Q: What is the target?

A: It is a peptidyl-prolyl cis-trans isomerase, or possibly one domain of it, an enzyme that helps peptide bonds preceding proline switch shape.

Q: The target sequence is: MTDQVQKEYIKVETKYGNVFFEFFEQDAPKHVAAFKKLTKDGFYNGLVFHRVVSDFVAQTGDPTGTGTGGPGYNLKAEFNDRPHVRGALGMARAGHPDSAGSQFYFVLKDARFLDHEYTVFGQVVKGMEVVDQIVQGDKMDKVTLVTEID

The starting binder, a nanobody, is: QVQLQESGGGLVQAGGSLRLSCAASGRTSSIYAMGWFRKAPGKEREFVAAINLNGGNTYYADSVKGRFAFSRDNAKNTVYLQMNSLKPEDTAVYYCVATTYKTNVYDVLLQYQYWGQGTQVTVSS

The two are predicted to dock like this:
Amino acid sequence: MTDQVQKEYIKVETKYGNVFFEFFEQDAPKHVAAFKKLTKDGFYNGLVFHRVVSDFVAQTGDPTGTGTGGPGYNLKAEFNDRPHVRGALGMARAGHPDSAGSQFYFVLKDARFLDHEYTVFGQVVKGMEVVDQIVQGDKMDKVTLVTEID
Amino acid sequence: QVQLQESGGGLVQAGGSLRLSCAASGRTSSIYAMGWFRKAPGKEREFVAAINLNGGNTYYADSVKGRFAFSRDNAKNTVYLQMNSLKPEDTAVYYCVATTYKTNVYDVLLQYQYWGQGTQVTVSS
């Protein structure tokens, strides 16, 4: 085996199929690192999409399923020039810019008014049609780091 | 699916007043709440005020309490923001916002799926 680090993707398994997304590691390095750590710890497995708004966002990543929970710590904002276009991954937060934790959202339809107000940390590379089927109450059955998109 | 059109912005002297209007069109019966955010150059978007259309309760940012008043005209699908005692710090583009999602958190940008194009308010000294 080589010592090179392979590019990692997130695979989200749902009852509708699999979603794969990539990270914008240079644009949101602390958010990406935190997301990878939570994923390796199994934190996201079985969490619900607690808020799904048609033609806007599908939001998840709260272990309580209420919209008020997180991982017990906050991340400082990493606002960047990646746009909130369909398929983008953003980190949810409370009113304070430095209040992101574990909650994140899939952008279902372009929402550019969020640009520079929320940290964009990735984008869907496969399975956007699966994301389109998600309704409130659906689960991320399993969330894993993978090196292959199948 | 919902369109929002602001009006009533303009240039006003400090201490003066303006009334902003926001007319909603499209699938307006699905709207749960409406509100206002503002964006000044070099600053984050800031919550100003919101109204729950089911209960009529209004919510205000601390910086505008006592100076700004929210009202609505259900017959015209229009909400108003009366802005009194205006200060240079109130200079911003004001955006009307709306959500169809039931919520009790009104000051978070991510709650609002519909945004108007904005109307400029400029308060001179």

Where do they meet?

A: The site spans target strands bearing R51, V53, F56 and Y105, helical residues F113 and L114, and loops bearing A92, A94, E117 and Y118. The nanobody meets it with CDR3 and a few framework residues. Numbering runs sequentially along each chain, with no antibody scheme. All structures and binding changes here are computed, and none is measured in the lab.

Q: The first trial pairs L110W with Y112E in CDR3. L110 lies against target F56, A92, Y105, L114 and Y118, and its backbone hydrogen-bonds to R51 and Y118. Y112 grazes target F56 and F113. True or false: the variant and the starting design bind about equally?

A: False; predicted binding is far worse, and no reliable pose emerges. Tryptophan may be too big for the leucine's pocket, or glutamate may sit badly beside aromatic rings, but the two effects cannot be separated. The start remains the working design, the best so far.

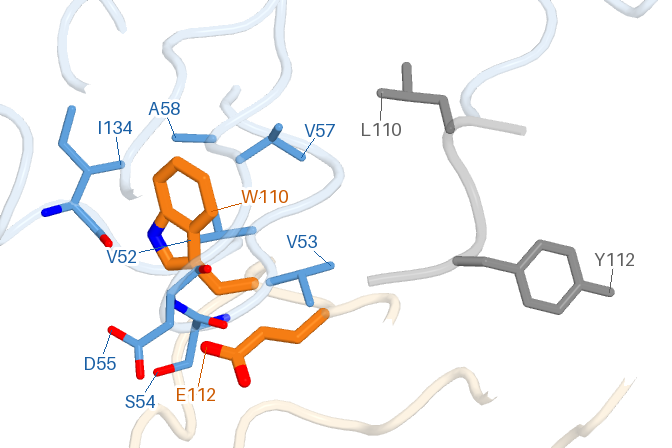
L110W and Y112E laid onto the earlier pose near target V53, D55 and V57, with old side chains gray, new ones orange and target residues blue. These views use one predicted model apiece and draw its polar contacts as dashes; a bond that most other predictions lack is treated as absent in the text.

Q: Binder L109, in CDR3, rests on target E117 and Y118. Is L109A an upgrade?

A: Yes, a predicted upgrade. Alanine only brushes target L114 and Y118, so the gain may come from removing a bulky, greasy group beside the charged E117. L109A enters the working design.

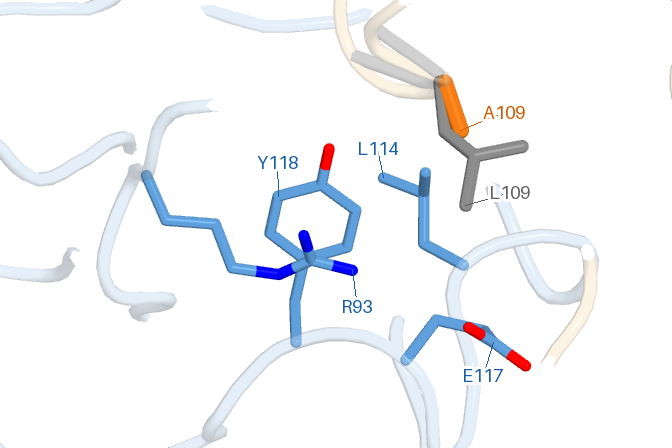
L109A beside target R93, L114, E117 and Y118.

Q: Next come T103G and V108T, both in CDR3. T103 has no lasting target contact, and V108 sits against target A94. Should this count as a downgrade?

A: No, it is predicted to be an upgrade. G103 also stays clear of the target and T108 keeps the A94 contact, while the binder's framework R45 gains a salt bridge to target E117. Glycine's flexibility or threonine's polarity might let the loop settle differently, though neither can be credited alone. Both are carried forward.

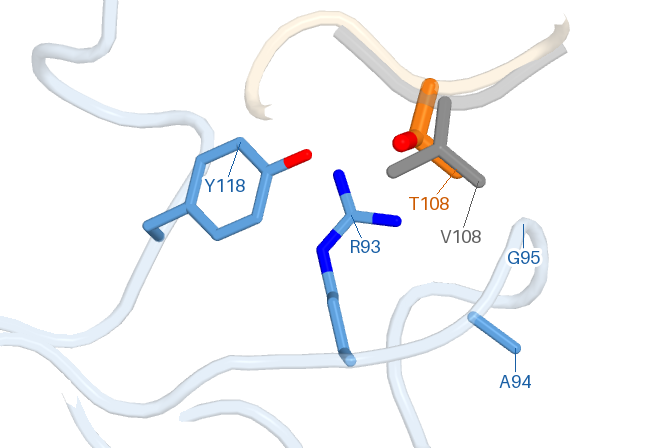
V108T beside target R93, A94, G95 and Y118.

Q: Binder N54, in CDR2, makes no regular contact, and Y112 just skims target F56 and F113. What happens if we go with N54R and Y112F?

A: Predicted binding gets much weaker. R54 still has no consistent partner, and F112 lightly touches target R51, F56 and F113. These contacts do not explain the drop, and both swaps are discarded.

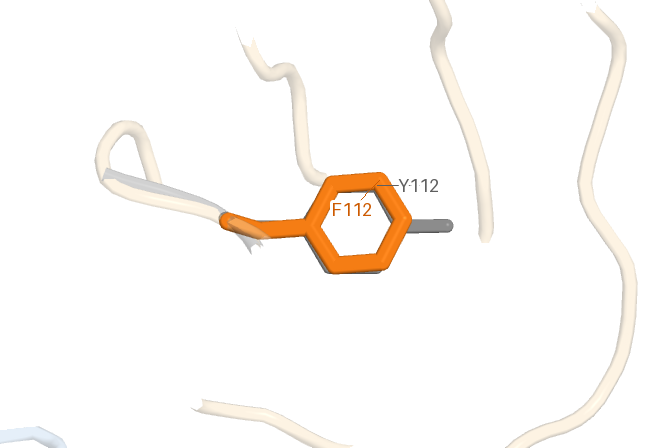
Y112F, with no target residue close enough to be drawn.

Q: Binder T108 leans on target A94. The claim is that T108L binds about as well as the working design. True or false?

A: True, about equally in the prediction. Leucine rests on the same alanine, so its extra hydrophobic surface apparently finds little more to cover. T108 stays.

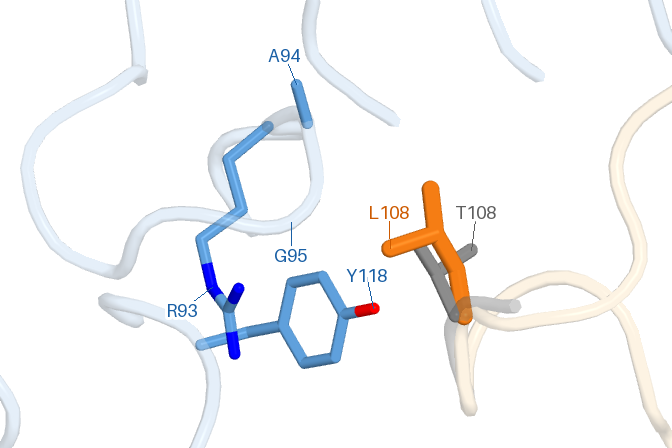
T108L beside target R93, A94, G95 and Y118.

Q: In the working design, L110 nestles against target A92, Y105 and Y118 and keeps its backbone bonds to R51 and Y118. Is L110K an upgrade?

A: No, a large predicted downgrade, with no dependable placement of the binder. Lysine would probably have to bury a charge in a mostly hydrophobic pocket. Leucine is retained.

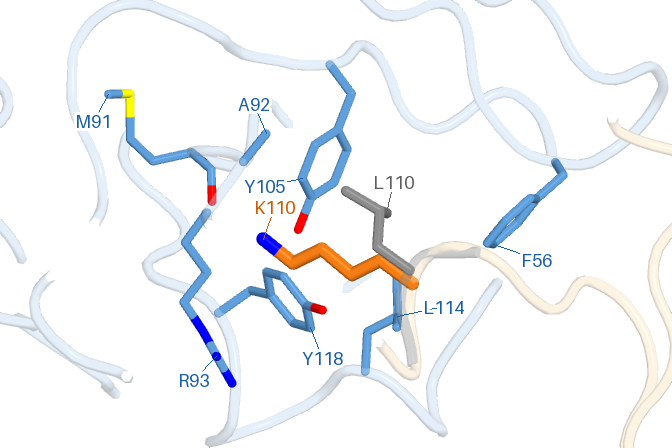
L110K laid onto the earlier pose among target F56, A92, Y105, L114 and Y118.

Q: Now L110I comes with Q113N. L110 occupies that pocket, and Q113, also in CDR3, lies across target V53 and F56. Is the pair a downgrade?

A: Yes, a steep one by prediction, and the pose is uncertain. Isoleucine branches closer to the backbone than leucine, and asparagine has less reach than glutamine. Either could spoil the fit, and neither is kept.

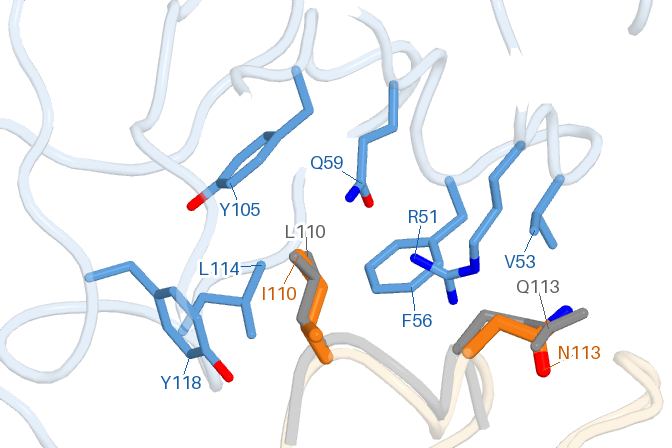
L110I and Q113N with target R51, V53, F56, Y105 and Y118.

Q: Binder A109 grazes target L114, E117 and Y118, next to the pocket holding L110. What do A109Y and L110V do to binding?

A: It is expected to weaken sharply, and no convincing complex forms. Tyrosine may crowd its neighbours, valine may underfill the pocket, or both. The working design stands.

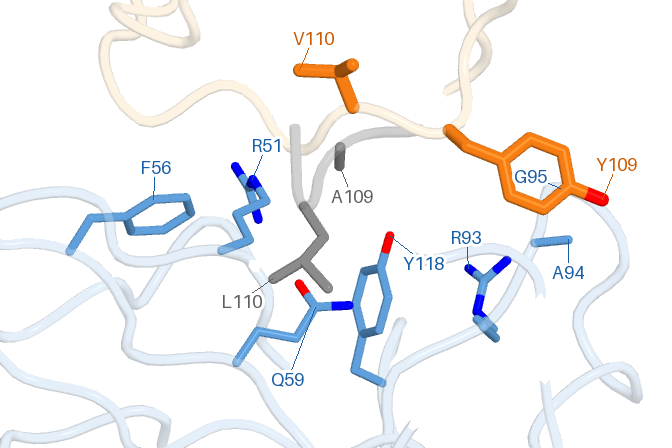
A109Y and L110V laid onto the earlier pose near target R51, F56, R93, A94 and Y118.

Q: Binder Y101, in CDR3, lies against target R51 and V53. True or false: Y101E and the working design bind about equally?

A: False; the variant is predicted to bind worse. Glutamate touches both residues and forms a salt bridge with R51, and binder L110 picks up target F56. However, binder Q111 loses its backbone hydrogen bond to R51. The new charge pair perhaps draws the arginine away from that bond, and may not replace the ring's broad surface. Y101 stays.

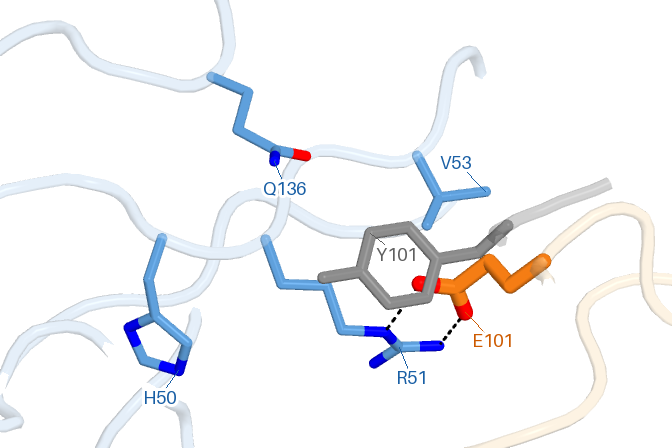
Y101E beside target H50, R51, V53 and Q136.

Q: Back at binder T108, which touches target A94, is T108P an upgrade?

A: No, a major predicted downgrade that leaves the pose in doubt. Proline restricts the backbone and removes its amide hydrogen, which could distort the loop leading into L110. The swap is dropped.

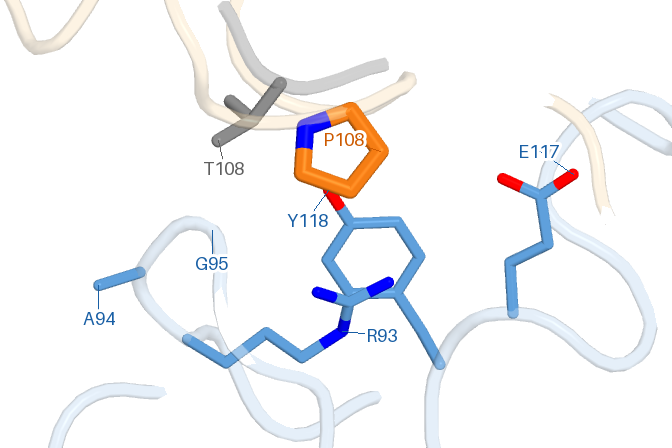
T108P near target R93, A94, G95, E117 and Y118.

Q: T108Y and L110N change the residue on target A94 and the one against target A92, Y105 and Y118. Should that be considered a downgrade?

A: Yes, a large one in the prediction, and the binder sits differently. Y108 meets target R51 and Q59 and hydrogen-bonds to the backbone of G67. N110 hydrogen-bonds to target R51 and keeps its backbone bond and contact with Y118, but leaves A92 and Y105. The new polar bonds seem a poor trade for the original fit, though the blame cannot be divided. Neither swap is adopted.

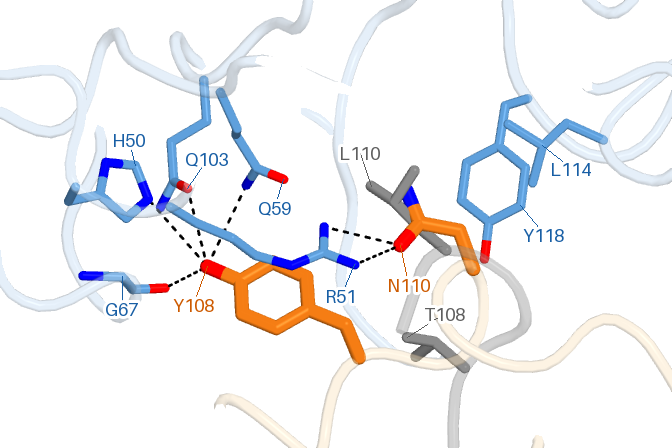
T108Y and L110N with target R51, Q59, G67 and Y118.

Q: What happens with L110T alone, replacing the leucine held by target A92, Y105 and Y118?

A: Predicted binding falls a long way, with no trustworthy pose. Threonine is shorter and more polar, so it probably leaves the pocket poorly filled. L110 remains.

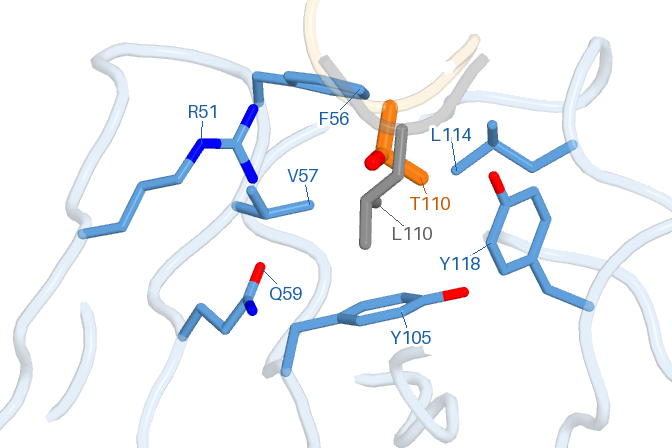
L110T among target R51, F56, Y105, L114 and Y118.

Q: Binder A109 brushes target L114, E117 and Y118, and binder Q113 covers target V53 and F56. True or false: the A109S and Q113R variant matches the working design?

A: False; its computed binding is worse. S109 hydrogen-bonds to target E117. R113 keeps target F56 and bonds to the backbone of D55, but loses V53 and comes near the target's positive K109. Repulsion could outweigh the new bonds, although the serine may contribute too. Both are set aside.

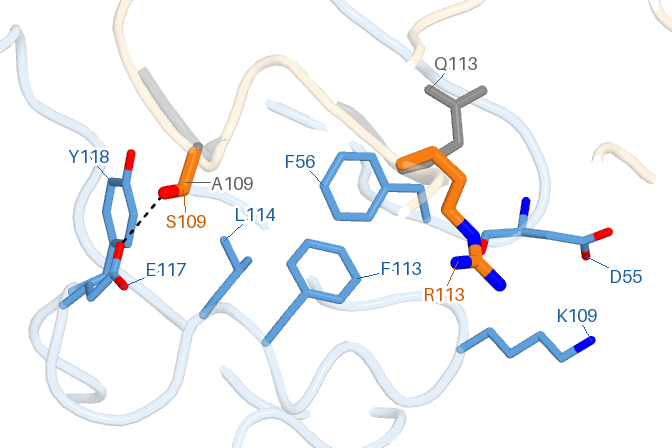
A109S and Q113R with target D55, F56, K109 and E117.

Q: Is A109H an upgrade over the alanine, with its light touch on target L114, E117 and Y118?

A: No, it is modelled as a severe downgrade. Histidine presses on target E117 and Y118, and binder L110 gains target L114. But binder R45 loses its salt bridge and packing with E117, along with its hydrogen bond to the backbone of target F113, while binder E44 ends up near the like-charged E117. The ring seems to displace a more useful partner, which fits the earlier gain from trimming leucine here. A109 stays.

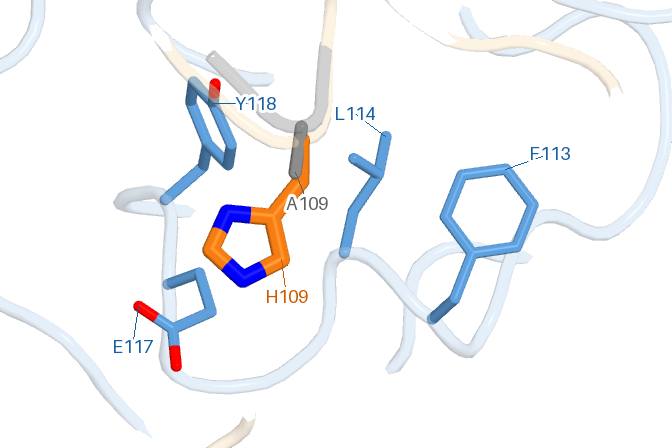
A109H beside target F113, L114, E117 and Y118.

Q: Would T108W, replacing the threonine on target A94, be a downgrade?

A: Yes, a large predicted downgrade. Tryptophan still touches A94, and binder L110 adds target L114, so the contacts give no clear cause. Since leucine is tolerated here, the much bigger ring may strain the loop. T108 is kept.

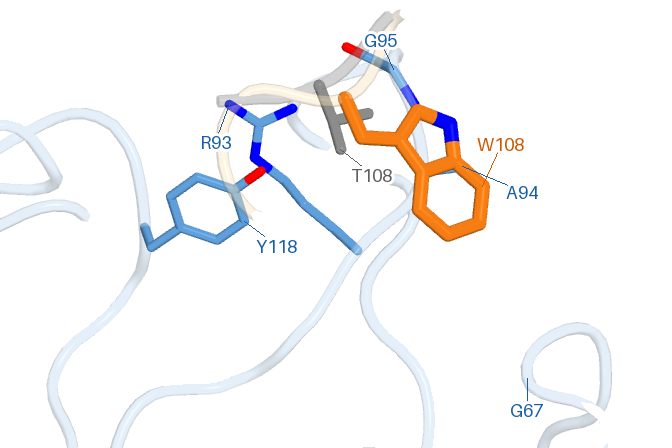
T108W near target G67, R93, A94, G95 and Y118.

Q: Which design is best overall?

A: It is the one carrying T103G, V108T and L109A, predicted to bind far better than the start, with a confidently modelled interface.

Its sequence is: QVQLQESGGGLVQAGGSLRLSCAASGRTSSIYAMGWFRKAPGKEREFVAAINLNGGNTYYADSVKGRFAFSRDNAKNTVYLQMNSLKPEDTAVYYCVATTYKGNVYDTALQYQYWGQGTQVTVSS

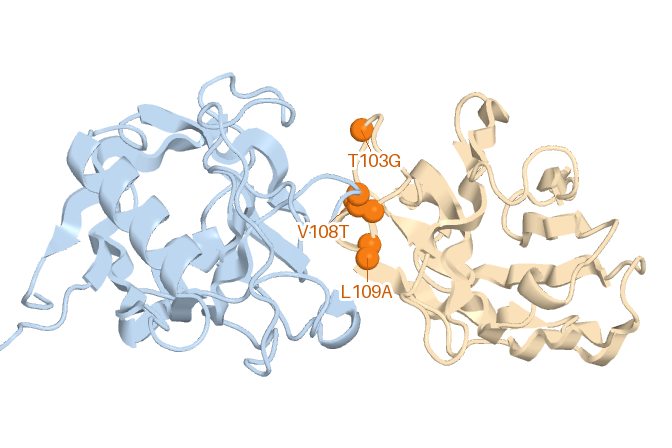
The whole final complex, with the target pale blue, the binder pale orange and side chains that differ from the start as orange spheres.

Q: What does this target want from a binder?

A: The predictions favor leucine at binder position 110, seated against target A92, Y105 and Y118, with backbone bonds to R51 and Y118. Every variant replacing it fares far worse, though only lysine and threonine appear as single swaps. They also favor a small alanine at 109, apparently leaving framework R45 room to pair with target E117, and a moderate side chain such as threonine or leucine at 108.

On the binder, Y101 covers target R51 and V53, Q111 offers its backbone to R51, Q113 covers V53 and F56, and W115 rests on F113. G103 comes along without proof of its own value. The predictions argue against charge at 110, bulk at 109, proline or tryptophan at 108, and new polar bonds that come at the cost of existing contacts.